Side-chain changes in a nanobody against a clostridial ribosomal protein

The target is a ribosomal protein eL8/eL30/eS12/Gadd45 domain-containing protein from Clostridia.

Target sequence: MVNNQKICGLIGLATKAGKIVAGTDACIQEIEKRNVKLLILAVDASDRTKNTFKEKCKEFNINIYEKLTINEISNSIGKSNKAVLGIKDIGFAKAMNKIINGGEMIG

Starting nanobody, numbered sequentially along the chain: QLQLQESGPGLVKPSETLSLTCTVSGGSVENQNHYWSWIRQPPGKGLEWIGHINYLELTNYNPSLKNRVTISVDTSKNQFSLKLSSVTAADTAVYYCAREDRRSGKIDSRGQGTLVTVSS

Predicted structure:
Amino acid sequence: MVNNQKICGLIGLATKAGKIVAGTDACIQEIEKRNVKLLILAVDASDRTKNTFKEKCKEFNINIYEKLTINEISNSIGKSNKAVLGIKDIGFAKAMNKIINGGEMIG
Amino acid sequence: QLQLQESGPGLVKPSETLSLTCTVSGGSVENQNHYWSWIRQPPGKGLEWIGHINYLELTNYNPSLKNRVTISVDTSKNQFSLKLSSVTAADTAVYYCAREDRRSGKIDSRGQGTLVTVSS
């Protein structure tokens, strides 16, 4: 999907800028520190992982984007087997949300 | 203390666009715990939710209005706004901006309201 390619490109830029956190334990820690502005959750993550992060994000009022696979997330940050990614910058999170919603400022 | 103040023209001609701004003080439009909402009350009728926007600029709109509604935010001025296109007399109402608690979904603060009349 074209939107997935654009999101992965932004993930790559956020990674180079030092504005991401990857992996289950690290993301939980950063969520609890209130550093995560958007969570990217793999569509093919285990149900246990999905439930954990949906509960945490509801508790901390963090939006979740759940459209990318483990491989897509992992490749975009130059890693393997990463089911969850935290975006730590509100500017990148806004830009990603804009692309997620079709690249238009539609309500 | 949080304050919300509506501003904009009180008279709009049919087929034109209604445009209102809400200025927020004592809080931030980028606060992730809240939605920033527009609601209205037509004369003699109940309150109608128009839509809201959050800290990522994600919007949700009343399905009955969604084709005509745009809600946006200007973080540099700490404001959010409503545009309602192609208005008719049915859009005459008192318009309120409001803060909505994200967890409960309830309005926890509301502006005083501004009457907008759609008339030739």

All structures and binding outcomes described here are computed predictions, not measurements.

The first trial makes the change L56I in the binder's CDR2, where leucine rests against target N63, A93 and N97 and its backbone hydrogen-bonds to N97. Predicted binding is improved, and this variant becomes the incumbent, the design on which further changes are made. Isoleucine keeps those contacts and adds target K94, while binder Y55 settles against target K37. Moving the side-chain branch probably gives a closer fit to the target's helix.

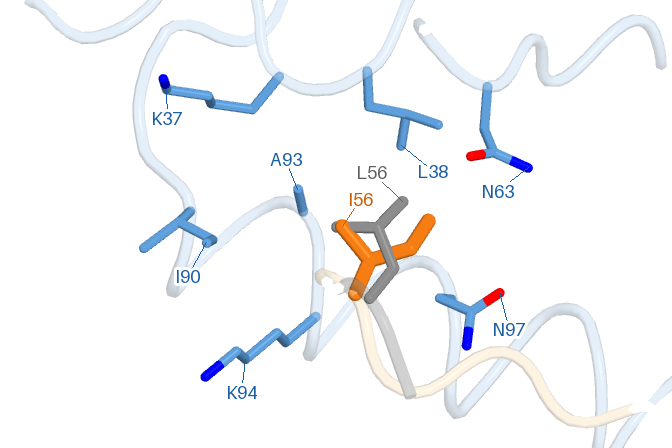
L56I near target N63, A93, K94 and N97, with the old side chain gray, the new one orange and target residues blue. Here and below, any dashes link polar atoms that lie close in one sampled model; the discussion ignores those that don't recur across predictions.

Trial 2 tests L58F, at a CDR2 leucine that only grazes target N63, N97 and N101. Computed binding goes down sharply, so leucine stays. The ring lies against N63 and N97, and binder Y35 gains a hydrogen bond to N63, but binder E30 loses its contacts and Y55 its bond to the target K37 backbone. Accommodating the ring seems to disturb the rest of the interface.

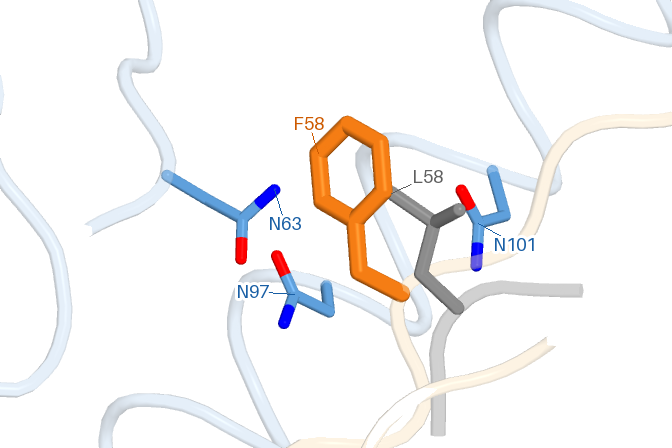
L58F beside target N63, N97 and N101.

In trial 3, I56V shortens the binder isoleucine lying against target N63, A93, K94 and N97. The change is predicted to be severely damaging and is dropped. No reliable complex emerges, but valine may be too short to fill a space that both leucine and isoleucine reach.

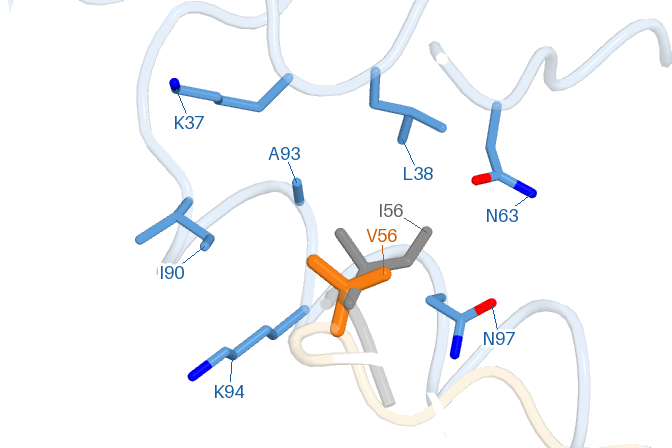
I56V laid onto the earlier pose, among target N63, A93, K94 and N97.

Trial 4 pairs N33Q in CDR1 with R102Q in CDR3. Binder N33 hydrogen-bonds to target N61, while R102 lies along N61 and bonds to its backbone and to target N63. Predicted affinity is lower, and the incumbent stands. Neither glutamine keeps the hydrogen bonds, and binder Y55 switches from the backbone of N63 to that of N61. Either change could be responsible.

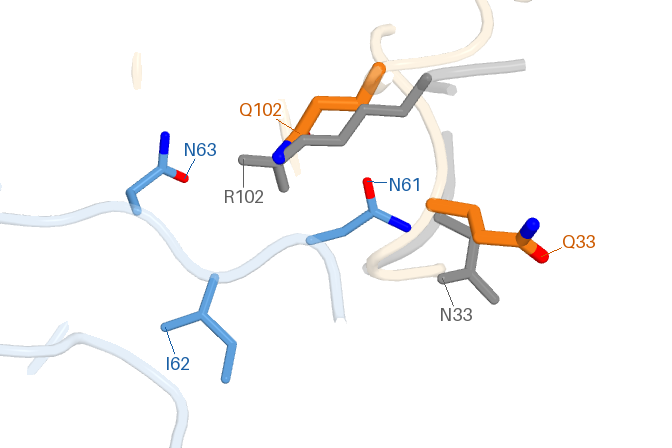
R102Q and N33Q with target N61, I62 and N63.

Trial 5 changes only the binder arginine that bonds to target N61 and N63, as R102T. The calculation strongly disfavors it and gives no dependable placement of the nanobody. Threonine presumably lacks the reach and the multiple hydrogen-bond donors needed to bridge both asparagines.

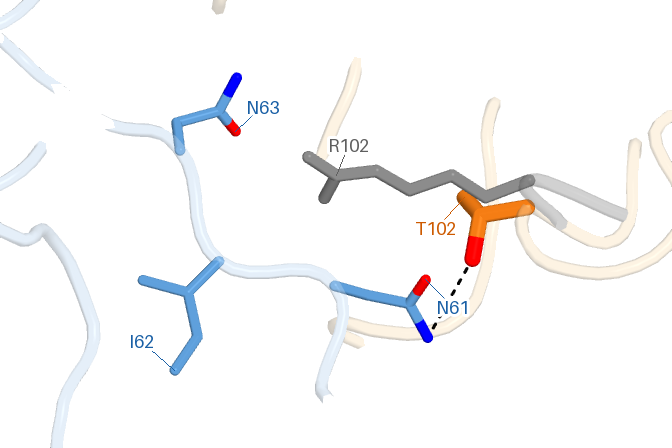
R102T next to target N61, I62 and N63.

Trial 6 introduces E30W in CDR1, where glutamate leans on target I90 and forms a salt bridge with target K94. Predicted binding is greatly reduced, and the bound arrangement becomes uncertain. Tryptophan removes the charge and adds considerable bulk, and both may matter.

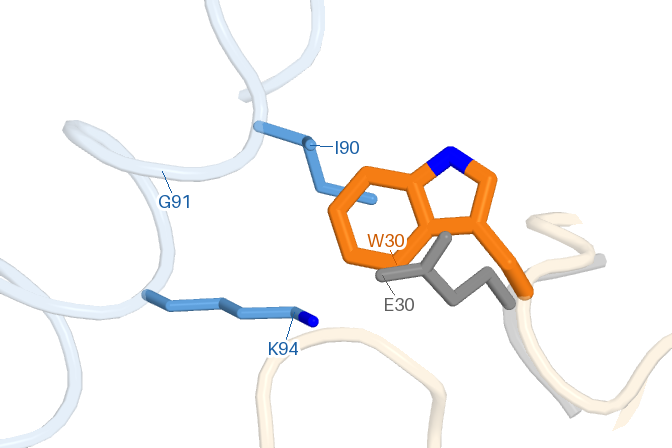
E30W superimposed on the earlier pose, near target I90, G91 and K94.

Trial 7 combines N33D with N60K. Binder N33 hydrogen-bonds to target N61, whereas N60, in CDR2, has no lasting contact. Computed binding goes up, and both changes enter the incumbent. D33 keeps the hydrogen bond and adds a salt bridge to target R34, although binder Q32 loses a bond to the N61 backbone. Binder K60 makes no steady contact either, so a negative charge added at position 33 with little change of shape is the likelier cause, though the trial does not isolate it.

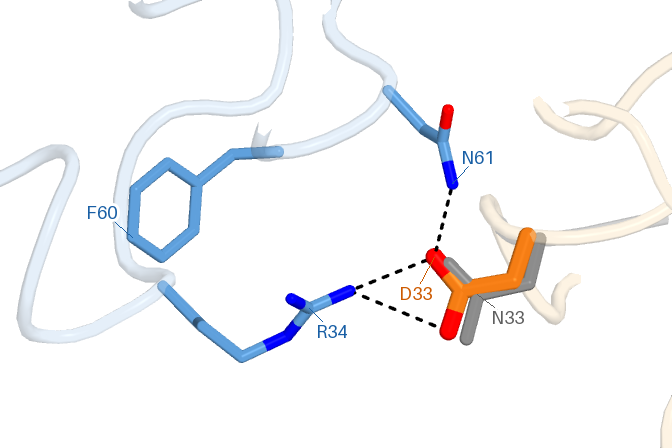
N33D with target R34, F60 and N61.

Trial 8 brings together H34Y, L58N and E100T, one in each CDR. In the incumbent, L58 rests on target N97 and M105, while H34 and E100 have no persistent target partner. Predicted affinity is higher, and all three are carried forward. Of the new residues only N58 engages the target, through a hydrogen bond to N97. A small polar group may suit this asparagine-rich patch, but the other changes could contribute by shaping the loops.

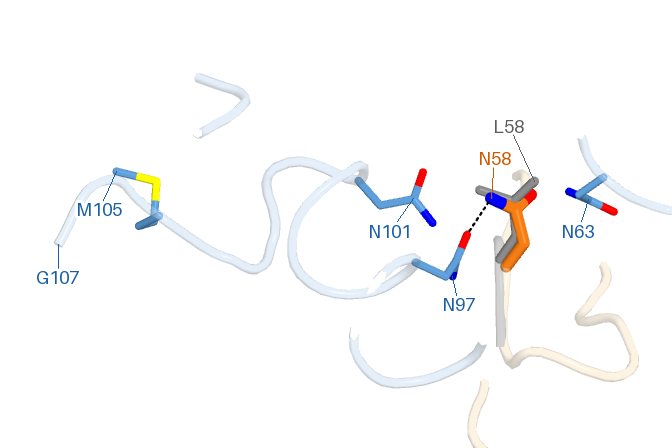
L58N among target N63, N97, N101 and M105.

In trial 9 the changes are N54L in CDR2 and R103I in CDR3. Binder N54 hydrogen-bonds to target N63, and R103 rests against target N61. The pair is predicted to be highly damaging, with no trustworthy complex to inspect. Leucine cannot make the side-chain bond to N63, a plausible cost that cannot be separated from losing the arginine.

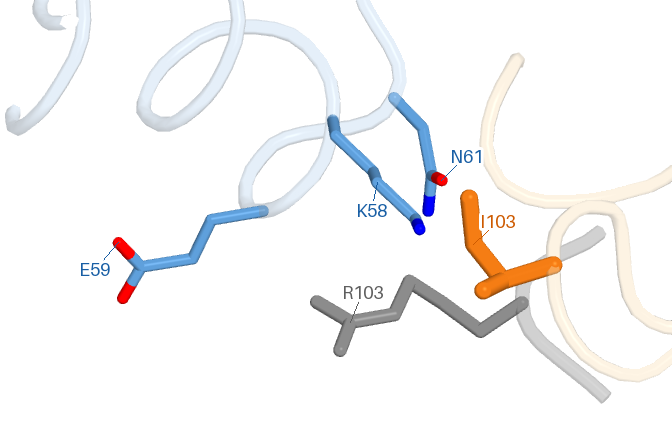
R103I laid onto the earlier pose, beside target K58, E59 and N61.

Trial 10 applies E30K and R103F, replacing the binder glutamate paired with target K94 and the arginine lying on target N61. Computed binding goes down steeply, and the nanobody finds no convincing position. Lysine would bring a positive charge close to K94, so repulsion is a reasonable inference, though the phenylalanine may share the blame.

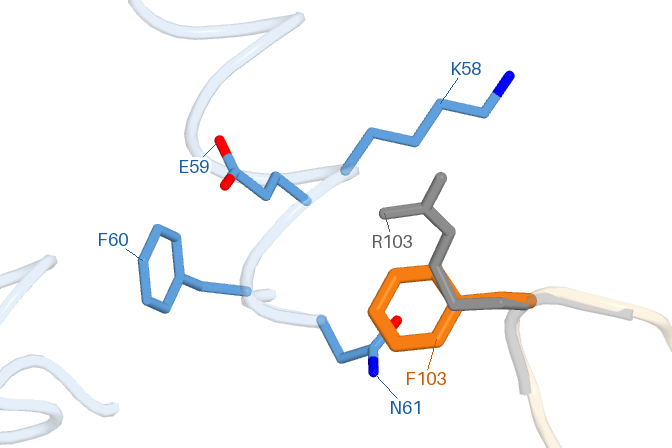
R103F overlaid on the earlier pose, with target K58, E59, F60 and N61.

Trial 11 makes D33T, I56L and R102H. Binder D33 links target R34 and N61, I56 sits against the helix bearing target A93 and N97, and R102 bridges N61 and N63. The set is strongly disfavored by the calculation. Leucine keeps the contacts of isoleucine, but T33 merely brushes R34, and H102 trades the arginine's hydrogen bonds for one to the target E59 backbone. Binder N54 and Y55 also let go of N63. New backbone bonds involving binder Q32 and Y55 apparently cannot make up for these losses.

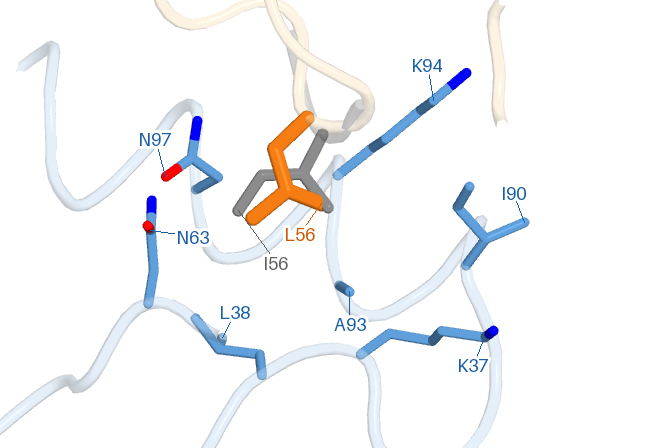
I56L among target N63, A93, K94 and N97.

Trial 12, Y55A, removes a CDR2 ring that lies against target K37 and hydrogen-bonds to the backbones of K37 and N63. Predicted binding is reduced, so tyrosine is retained. Alanine only skims target I90 and K94, and binder I56 loses contact with K94. The tyrosine probably both anchors the loop to the target backbone and helps seat its neighbor.

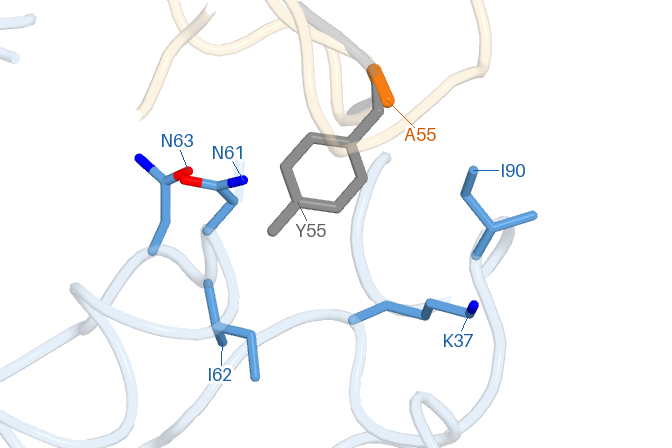
Y55A near target K37, N63 and I90.

Trial 13 puts a charge on the binder residue nestled against target N63, A93, K94 and N97, with I56E. Predicted affinity is far lower, and no well-defined complex results. Despite the nearby lysine, partly burying a carboxylate likely costs more than a salt bridge could repay.

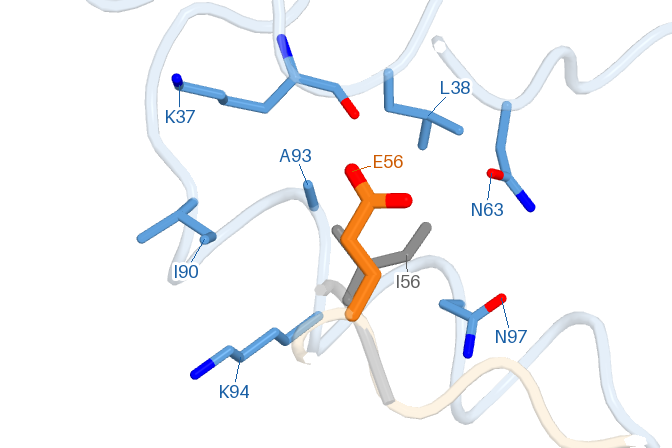
I56E laid onto the earlier pose, near target L38, A93, K94 and N97.

Trial 14 changes two CDR2 neighbors, as Y55W and E57I. The tyrosine bonds to the target backbone at K37 and N63, and the glutamate touches target K94 and forms a salt bridge with it. Predicted binding is much reduced, leaving the geometry unresolved. The missing hydroxyl, the larger ring and the lost charge are all possible causes.

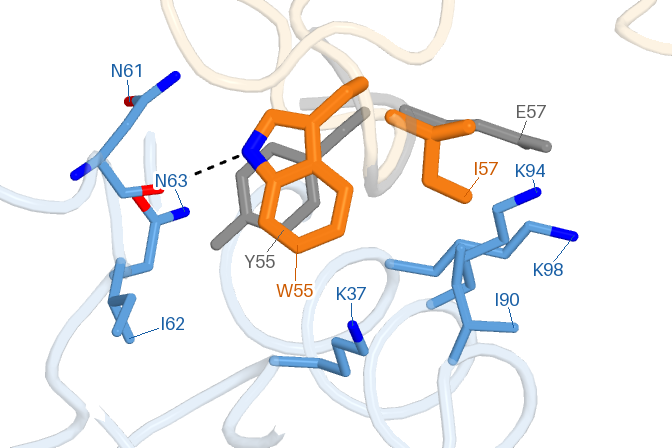
Y55W and E57I with target K37, N63, K94 and K98.

Trial 15 joins Q32Y to I56N. Binder Q32, in CDR1, hydrogen-bonds to target K37 and the F60 backbone, while I56 occupies its site by target A93. The calculation heavily disfavors the pair and cannot place it reliably. A polar residue at 56 probably sacrifices nonpolar packing, but the tyrosine's part is unknown.

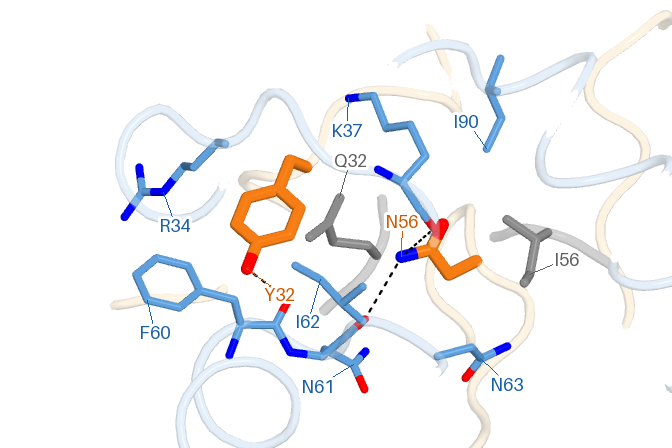
I56N and Q32Y with target K37, F60, N63 and I90.

Trial 16 tests E30V at the binder glutamate that meets target I90 and K94. Computed binding goes down, and the incumbent is kept. Valine has only a glancing contact with I90 and no salt bridge, although binder Q32 now rests on target N61. The penalty is milder than with tryptophan, suggesting that losing the charge is one cost and adding bulk another.

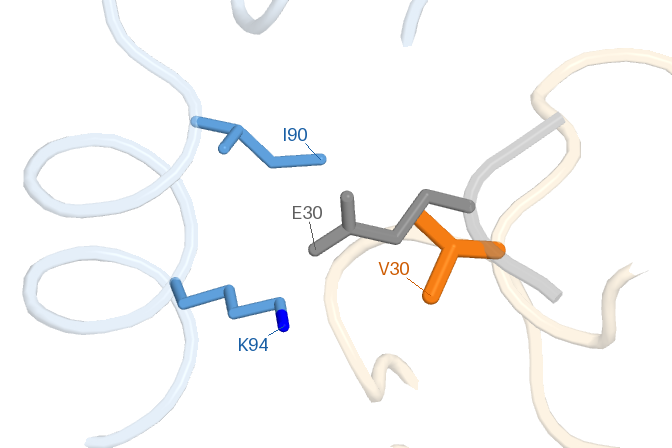
E30V beside target I90 and K94.

Trial 17 combines D33N, N54S and R103Y. Binder D33 pairs with target R34 and bonds to N61, N54 bonds to target N63, and R103 touches N61. Together the changes are predicted to be very damaging, and no credible binding mode appears. Asparagine at 33 is compatible with a defined complex in earlier designs, so the lost salt bridge is unlikely to be the whole explanation.

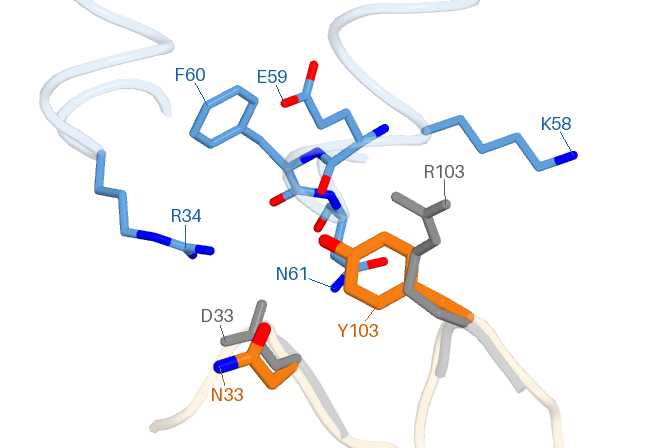
D33N and R103Y superimposed on the earlier pose, near target R34, E59 and N61.

In trial 18, I56Y and R102L replace the binder isoleucine against the target helix and the arginine spanning target N61 and N63. Predicted affinity is much lower. With no dependable structure, contacts cannot explain the result, though tyrosine may crowd its site and leucine offers no side-chain hydrogen bonds.

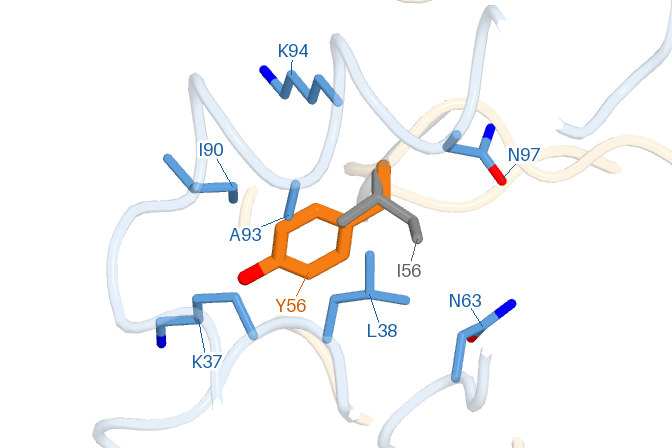
I56Y overlaid on the earlier pose, among target N63, A93, K94 and N97.

Trial 19 makes R102Y alone, again at the binder's bridge between target N61 and N63. Predicted binding is reduced, and arginine stays. Tyrosine rests on target K58 and N61 and bonds to the K58 backbone, but the arginine's hydrogen bonds disappear, as do those from binder D33 to N61 and Y55 to N63. The ring seems to preserve some packing while pulling the polar network out of register.

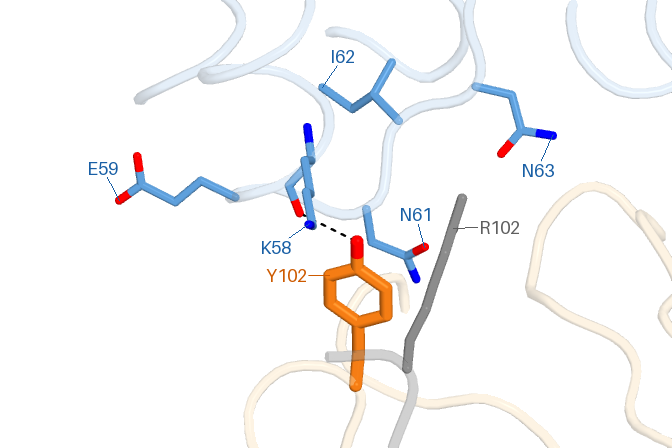
R102Y with target K58, N61 and N63.

The best design is the incumbent from trial 8, which carries N33D, H34Y, L56I, L58N, N60K and E100T. Its predicted binding is greatly improved over the start, and its interface is modelled with confidence.

Final sequence: QLQLQESGPGLVKPSETLSLTCTVSGGSVENQDYYWSWIRQPPGKGLEWIGHINYIENTKYNPSLKNRVTISVDTSKNQFSLKLSSVTAADTAVYYCARTDRRSGKIDSRGQGTLVTVSS

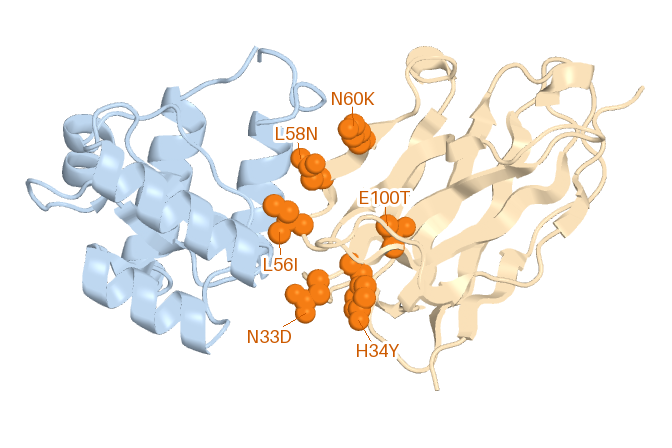
The final complex, with the target pale blue, the binder pale orange and side chains that differ from the start as orange spheres.

Against this target, the predictions favor a medium-sized aliphatic residue at binder position 56, set against target A93, K94 and N97. Isoleucine is preferred to leucine, while the shorter valine and charged glutamate are strongly disfavored. Nearby, they favor hydrogen bonding to target K37 and the F60 to N63 stretch, supplied by binder Q32, N54, Y55 and R102. Single changes support the tyrosine and the arginine, whereas the evidence for Q32, N54 and the packing of binder R103 comes only from combinations.

The predictions also favor acidic residues facing the target's positive charges, with binder E30 and E57 at K94 and D33 at R34, although only E30 is tested alone. At binder position 58, a small polar side chain belongs to the favored design, and phenylalanine is best avoided. More generally, the calculation disfavors removing the salt bridges, adding bulk at binder position 30, and gaining new contacts at the expense of the hydrogen bonds to target N61 and N63.